# An antibody Fv at the surface of a Massilia DUF2750 protein

The binder covered a mixed surface on the DUF2750 domain-containing protein from Massilia. Strands and loops presented aromatic and aliphatic side chains among polar ones, next to a helical stretch bearing leucines and acidic residues.

Target sequence: MAIDTRQVQAVVMLPGPQRYEYFIKRVAETRTVWSLYRNGWALAKKEDGTMVFPLWPDSDFAKICADYEWTGYAPQAFSLDELVGELLPQLEQDGIVTGVFYTPGARDVMPSAALLLRDLDDELKSQRNP

Starting Fv: VH: QVQLVQSGAEVKKPGASVKVSCKASGYTLTYQDVNWVRQAPRQGLEWMGMINFEFGETRYAQKFKDRVTMTRDTSTSTVYMELSSLRSEDTAVYYCARGLYGSSNKLGFHYWGQGTLVTVSS VL: DIVMTQTPLSLSVTPGQPASISCRSSESLLDYNGFTLLYWYLHKPGQPPQLLIYLASDRASGVPDRFSGSGSGTDFTLKISRVEAEDVGVYYCMQTLQDPYTFGGGTKVEIK

Computed backbone of the complex, before any changes:
């Protein structure tokens, strides 16, 4: 389900901790996560050399970053099951962190793949046993 | 722990086709780009193209574009490279290779299959 | 196509001595996002190629620290601070800035 323009504008202005909470809840709700693809998945690099795999809760947010810093990349979706069962374990094994909900103005939420996996699992469990 | 296991050696006549398989074990290929690289006798390495396992999207080197087809079978974690209209200069060892998480265009090829010798002779 | 030119074509090195391999690209390998898309592989007889260096200077996991990559733009260097018997093989540089991905012609390293 796409979100409207006013909601997009409001959410991108949230501070990092609130964007992280939004990501967790939105991805658990839609069971869909987004990244950017153009002849390979988009990557960022921290100043210490650590590679970062960027993730967004919705295609509209990913597209905003594509227009600014990943020219020619397109949003591509994959399932929450694929994220938690396959991608995050592989990223953790390879020492790659996640970049959660980057905006043009902020790249400040970079949890380890293991931490993100745990937080997503916790959200899913709390929804099953409210 | 990721292993890429390729199909066995093949001997073909000119004009035939060959289809080489590359199967992942240990983990899935879901987010991976699988690349194909060959090496003819006493030659260097040559990139042929790639397939994105999740979407089935392919990119081929122009040299091979009219003769190569890459496909995947998601249920078996296997990709295939088919090369048609074989010539003697296609005699080579063919490798599949992948990066760490489908970004081999940034991280290079960390995992390689064992190689498949294809011999084209009359 | 981006042409990758390696020098020398071969090296004969006394064990324990340094070695240096040069790779020159026909155009800059710096991408829009600031990554330098240059890689080094070692291809030993009877084995598949092994990634040594990615992004010009980052060592792949499990690669000894005697291997180092440097350079930018069009000029790149792989250095082995102390060559060991297990380092014998053919070294290739590669670029991924544009299709087709291209390799250098290779540098054979052997022990004398």
């Amino acid at each position: 389900m796409a979100i409207d323009t006013r909601q997009v504008q409001a959410v991108v202005m949230l501070p990092g901790p609130q964007r992280y909470e939004y990501f967790i809840k939105r991805v658990a709700e839609t069971r869909t996560v987004w990244s950017l693809y153009r002849n390979g998945w988009a990557l960022a690099k921290k100043e210490d050399g650590t590679m970062v795999f960027p993730l967004w809760p919705d295609s509209d947010f990913a597209k905003i970053c594509a227009d600014y810093e990943w020219t020619g990349y397109a949003p591509q979706a994959f399932s929450l099951d694929e994220l938690v069962g396959e991608l995050l374990p592989q990223l953790e094994q390879d020492g790659i962190v996640t970049g959660v909900f980057y905006t043009p103005g902020a790249r400040d939420v970079m949890p380890s793949a293991a931490l993100l996996l745990r937080d997503l699992d916790d959200e899913l469990k709390s929804q099953r046993n409210p | 722990q990721v292993q890429l296991v390729q199909s066995g050696a093949e001997v073909k006549k000119p004009g035939a086709s060959v289809k080489v398989s590359c199967k992942a074990s240990g983990y899935t290929l879901t987010y991976q780009d699988v690349n194909w690289v060959r090496q003819a006798p006493r030659q260097g390495l040559e990139w042929m193209g790639m397939i994105n396992f999740e979407f089935g999207e392919t990119r081929y080197a122009q040299k091979f574009k009219d003769r190569v087809t890459m496909t995947r079978d998601t249920s078996t974690s296997t990709v295939y490279m088919e090369l048609s209209s074989l010539r003697s200069e296609d005699t080579a060892v063919y490798y599949c290779a992948r990066g760490l998480y489908g970004s081999s265009n940034k991280l290079g090829f960390h995992y390689w299959g064992q190689g498949t010798l294809v011999t084209v002779s009359s | 196509d981006i042409v990758m030119t390696q020098t020398p074509l071969s090296l004969s090195v006394t064990p324990g001595q340094p070695a240096s391999i040069s790779c020159r690209s026909s155009e800059s390998l710096l991408d829009y996002n600031g990554f330098t898309l240059l890689y080094w592989y070692l291809h030993k007889p009877g084995q598949p190629p092994q990634l040594l260096i990615y992004l010009a200077s980052d060592r792949a996991s499990g690669v000894p620290d005697r291997f180092s990559g440097s350079g930018s733009g069009t000029d790149f260097t792989l250095k082995i601070s102390r060559v060991e018997a297990e380092d014998v093989g053919v070294y290739y540089c590669m670029q991924t800035l544009q299709d087709p991905y291209t390799f250098g012609g290779g540098t054979k390293v052997e022990i004398k």

All structures and binding outcomes here are computed predictions, with no measured affinities behind them. Binder residues are marked VH or VL and numbered sequentially along each chain; unmarked residues belong to the target. Each variant was compared with its parent, the best design up to that point.

## CDR-H3 and CDR-L1 along the nonpolar surface

VH N105→S/L107→I replaced an asparagine that hydrogen-bonded to the N39 backbone and a leucine that lay against L43. Predicted binding was greatly reduced, and the Fv could not be placed reliably. Serine may have been too short, or the β-branched isoleucine a poor fit, but the two effects were not separated.

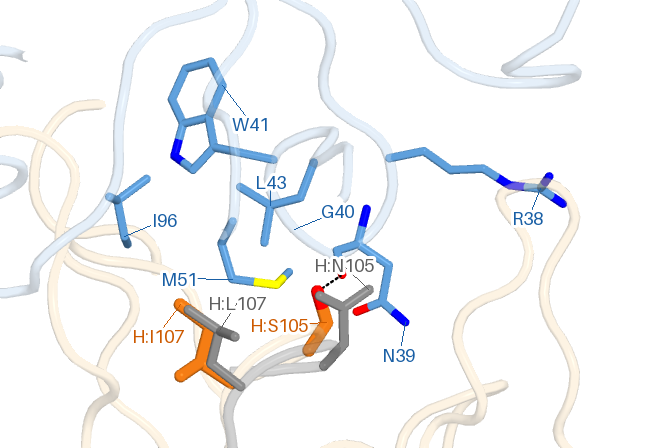
VH N105→S/L107→I near R38, N39, G40, W41, L43, M51 and I96, with old side chains gray, new ones orange and target residues blue. Throughout, dashed lines are the polar contacts of just the one model drawn; the text counts only contacts that most of the models share.

VL F35→K put a lysine where a phenyl ring had covered L43, A44, K45 and M51. This sharply reduced predicted binding and left no dependable model of the complex. The likely cause was the loss of a broad nonpolar contact, along with a new positive charge near K45.

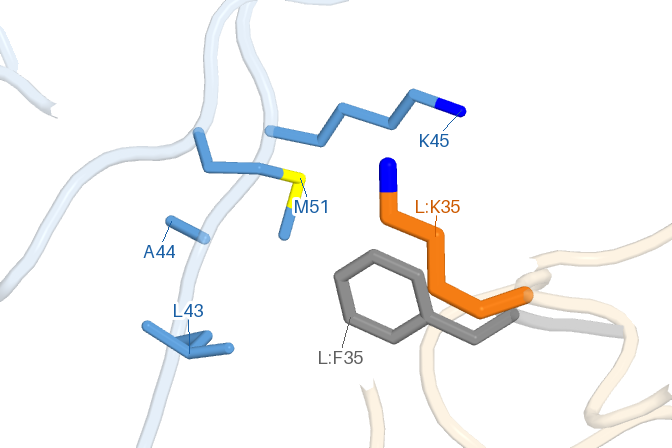
VL F35→K, laid onto the parent's pose, beside L43, A44, K45 and M51.

VH Y101→F removed the hydroxyl from a tyrosine nestled among F53, L87, L91 and I96. Predicted binding was reduced, and the binding orientation became uncertain. The hydroxyl apparently mattered, although those nonpolar contacts did not explain why.

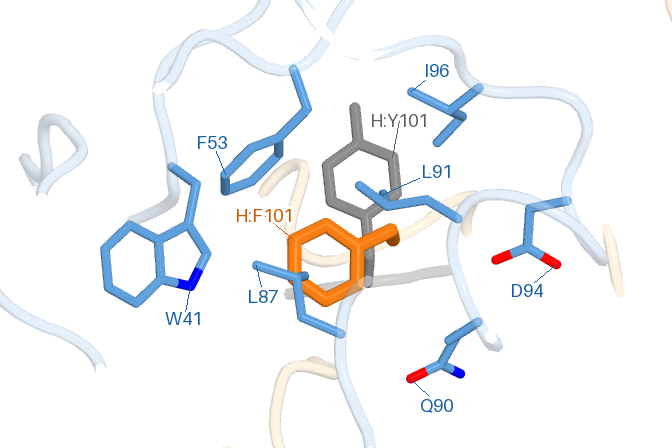
VH Y101→F among W41, F53, L87, Q90, L91, D94 and I96.

VH Y101→L offered the same hydrophobic cluster a smaller, aliphatic side chain. The result was reduced predicted binding. The Fv shifted, bringing the leucine against W41, F78, E82 and L87, with backbone hydrogen bonds to W41 and E86. VH R98 gained a salt bridge to E86, but VH Y31 lost its bond to W41 and VH N52 its bond to Y37. Leucine seemed unable to hold the loop where tyrosine had.

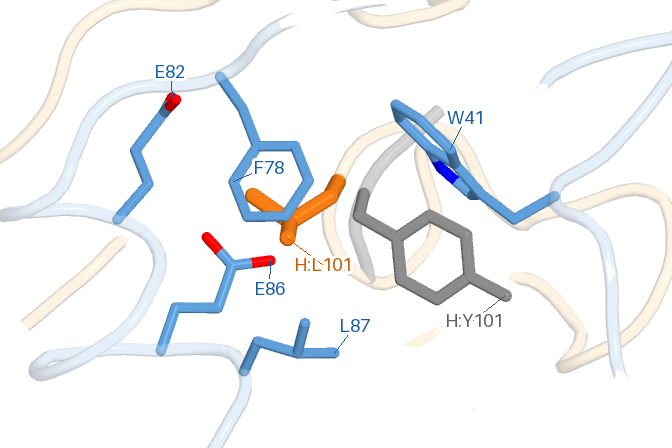
VH Y101→L, with the parent laid onto the new pose, near W41, F78, E82, E86 and L87.

## CDR-H1 and CDR-H2 around Y37, N39 and W41

VH R59→N shortened and neutralized a side chain that rested against N39. Predicted binding was strongly reduced, with no trustworthy placement of the Fv. Asparagine probably lacked the reach of arginine. The starting design remained the parent.

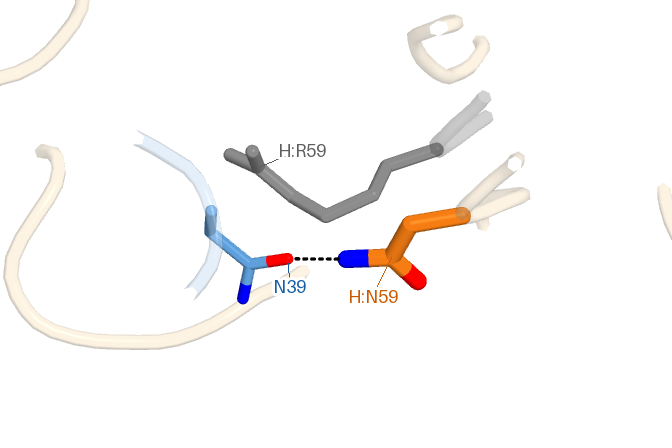
VH R59→N next to N39.

VH Y31→F took the hydroxyl off a residue that contacted F78, E82, E86 and L87 and made a backbone hydrogen bond to W41. Predicted binding was greatly improved, and this variant became the parent. Phenylalanine kept those neighbors and met W41 through packing in place of the hydrogen bond, while VH D33 lost its bond to Y37. A plain ring plausibly suited this largely hydrophobic pocket because burying a hydroxyl carries a desolvation cost.

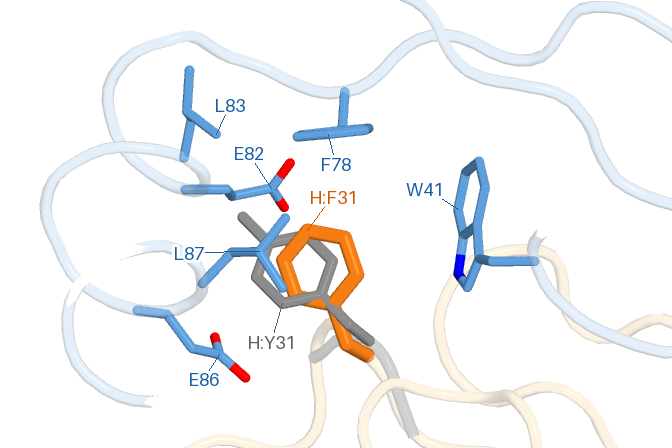
VH Y31→F among W41, F78, E82, L83, E86 and L87.

VH F55→M exchanged a ring touching Y37, W41 and Q76 for a flexible thioether chain. A large reduction in predicted binding followed. Methionine reached Y37 and Q76 but not W41, and the backbone hydrogen bond between VH G102 and W41 disappeared. A flat, rigid ring probably fitted these aromatic neighbors better.

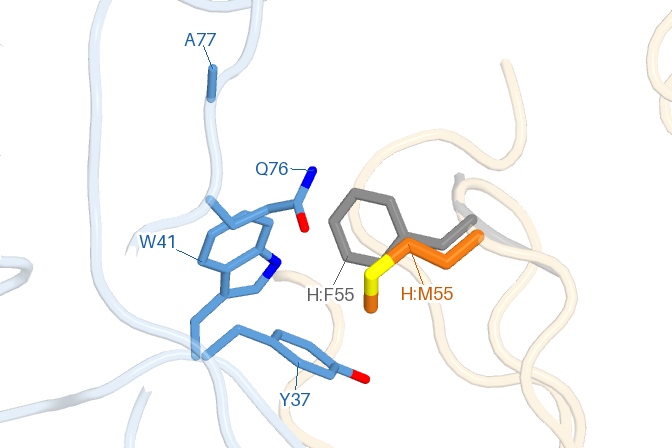
VH F55→M beside Y37, W41, Q76 and A77.

VH R59→S placed a small polar residue where arginine met N39. It reduced predicted binding. Serine only grazed N39, and the bond between VH G102 and W41 was lost. Both replacements for this arginine suggested a need for length, though their different parents made the sizes of the losses hard to compare.

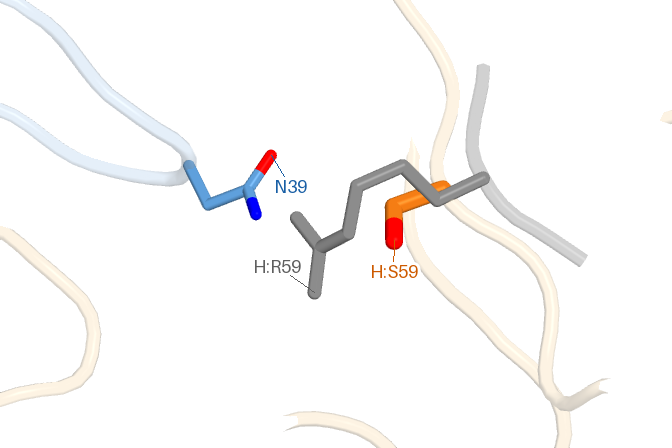
VH R59→S next to N39.

VH N52→I/K106→L made two polar positions hydrophobic. The asparagine had touched and hydrogen-bonded to Y37, while the lysine had lain along L43 and bonded to Y73. Predicted binding was reduced. The new side chains still met Y37 and L43, but those hydrogen bonds were gone, as were the ones from VH G102 to W41 and VH N105 to N39. Packing alone apparently did not compensate, though neither substitution could be blamed individually.

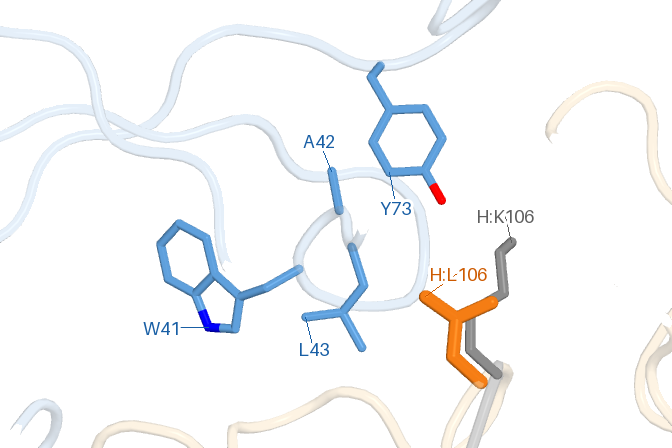
VH K106→L near W41, A42, L43 and Y73.

## The polar rim at E82, R38 and E69

VH E54→R, together with VL Y32→D, reversed a negative charge close to E82 and replaced a tyrosine that had no steady target contact. The pair improved predicted binding and was carried forward. VH R54 formed a salt bridge with E82, bonded to the A77 backbone and leaned on W41, while VL D32 paired with R38. Better charge complementarity was the likely reason, with each substitution's share unresolved.

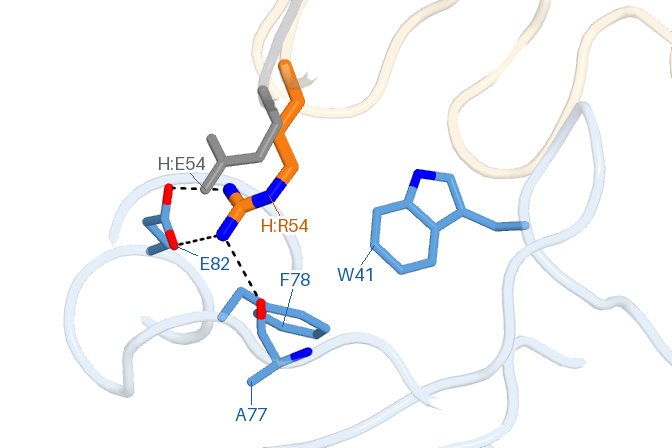
VH E54→R beside W41, A77, F78 and E82.

VL N33→Q added a methylene to an amide side chain that hydrogen-bonded to the E69 backbone. Predicted binding improved, making this the new parent. Glutamine kept that bond and also reached W70, both touching it and hydrogen-bonding to it. Elsewhere, VH R59 gained a hydrogen bond to N39. The extra length seemed to let the amide serve both E69 and W70.

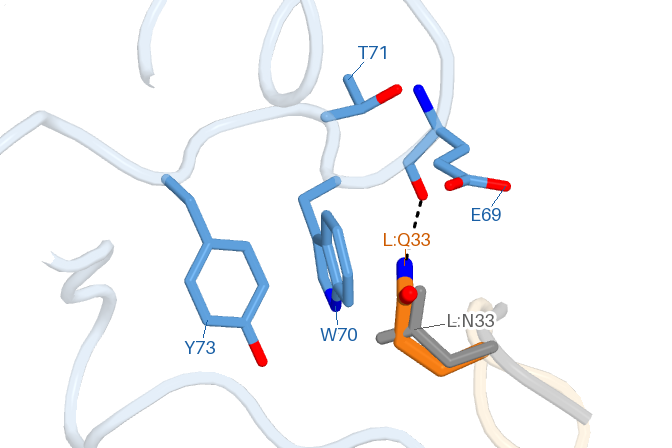
VL N33→Q near E69, W70, T71 and Y73.

## The helical face and the W70 loop

VH F31→I/L100→R altered the ring seated among W41, F78, E82 and L87 and a leucine touching D94 and I96. This variant showed reduced predicted binding. Isoleucine made a backbone hydrogen bond to W41, but its packing shrank to F78 and L87. Arginine formed a salt bridge with D94 and gave up I96. Lost nonpolar contact may have outweighed the new charge pair, although neither substitution was tested alone.

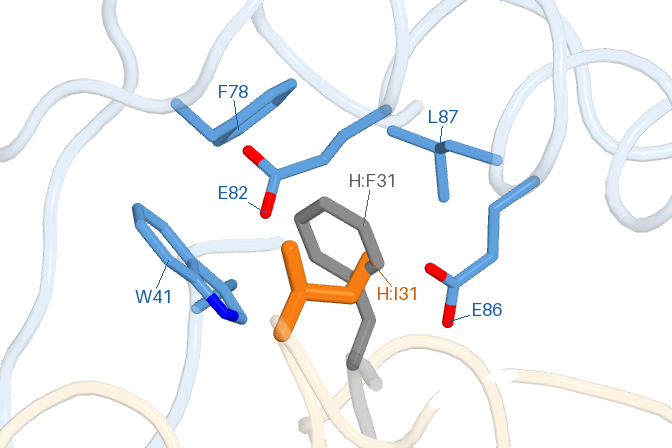
VH F31→I among W41, F78, E82, E86 and L87.

VL D32→W swapped the aspartate paired with R38 for a bulky indole. Predicted binding was reduced. Tryptophan settled against W70 and Y73, but the salt bridge vanished, along with hydrogen bonds from VH R59, VH Y101 and VH S104. This suggested that charge pairing was worth more here than added aromatic surface.

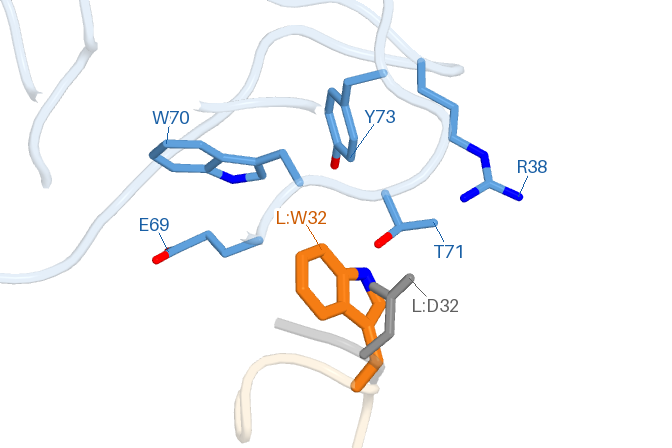
VL D32→W near R38, E69, W70, T71 and Y73.

VH Y101→R replaced a tyrosine that, in this parent, lay against L87 and Q90 and made a backbone hydrogen bond to D94. The substitution reduced predicted binding. Arginine retained Q90 and the backbone bond, but lost L87 and formed no salt bridge with D94. Since phenylalanine and leucine had also fallen short, the position seemed to favor ring and hydroxyl together.

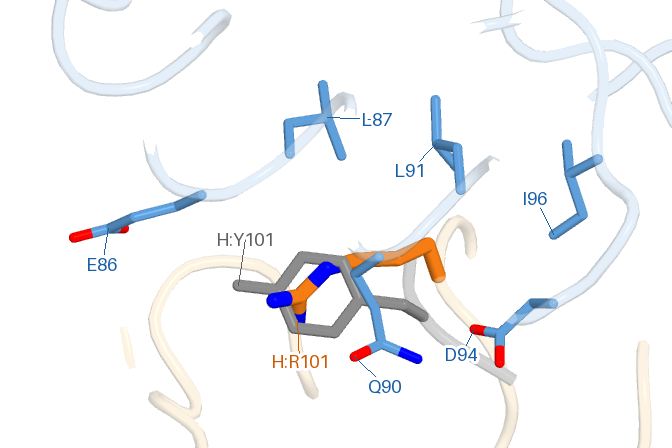
VH Y101→R beside E86, L87, Q90, L91, D94 and I96.

VH G102→I, combined with VL Q33→N, enlarged a glycine that only brushed W41, L43 and F53, and shortened the glutamine engaging E69 and W70. Predicted binding was reduced, so the parent stood. Isoleucine contacted W41, F53 and L91, while asparagine kept E69 but lost W70. Undoing the earlier glutamine substitution probably contributed, and the isoleucine's own effect remained unknown.

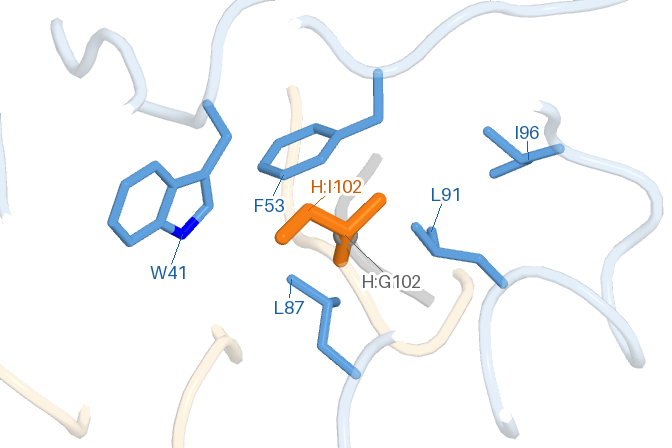
VH G102→I among W41, F53, L87, L91 and I96.

## The whole interface

The best design carried VH Y31→F/E54→R and VL Y32→D/N33→Q. Its predicted binding was greatly improved over the start, and its interface was modelled with confidence.

Final Fv: VH: QVQLVQSGAEVKKPGASVKVSCKASGYTLTFQDVNWVRQAPRQGLEWMGMINFRFGETRYAQKFKDRVTMTRDTSTSTVYMELSSLRSEDTAVYYCARGLYGSSNKLGFHYWGQGTLVTVSS VL: DIVMTQTPLSLSVTPGQPASISCRSSESLLDDQGFTLLYWYLHKPGQPPQLLIYLASDRASGVPDRFSGSGSGTDFTLKISRVEAEDVGVYYCMQTLQDPYTFGGGTKVEIK

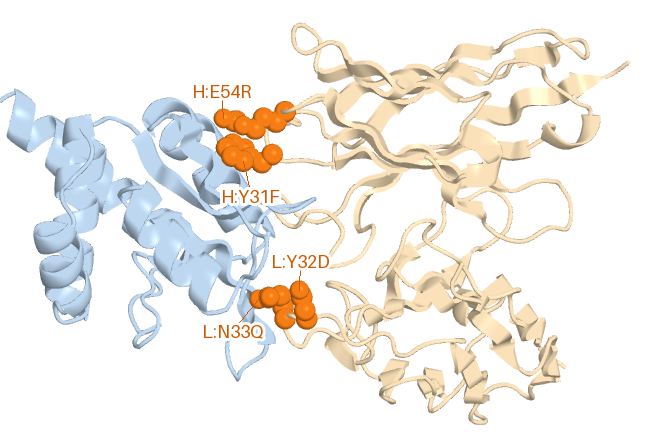
The final complex, with the target pale blue, the binder pale orange and the side chains that differ from the start as orange spheres.

On this target's hydrophobic patches, the predictions favored aromatic side chains: phenylalanine at VH 31 against W41, F78 and L87, at VH 55 against Y37, and at VL 35 against A44, K45 and M51. At VH 101, beside L87 and Q90, they preferred tyrosine, so the value of a hydroxyl depended on the site.

Around the rim, they favored matched charges and sufficient reach. That meant arginine at VH 54 for E82, aspartate at VL 32 for R38, arginine at VH 59 for N39, and glutamine at VL 33 for E69 and W70.

The predictions argued against replacing the rings with flexible or charged side chains, shortening VH R59, or trading salt bridges and hydrogen bonds at the rim for hydrophobic bulk.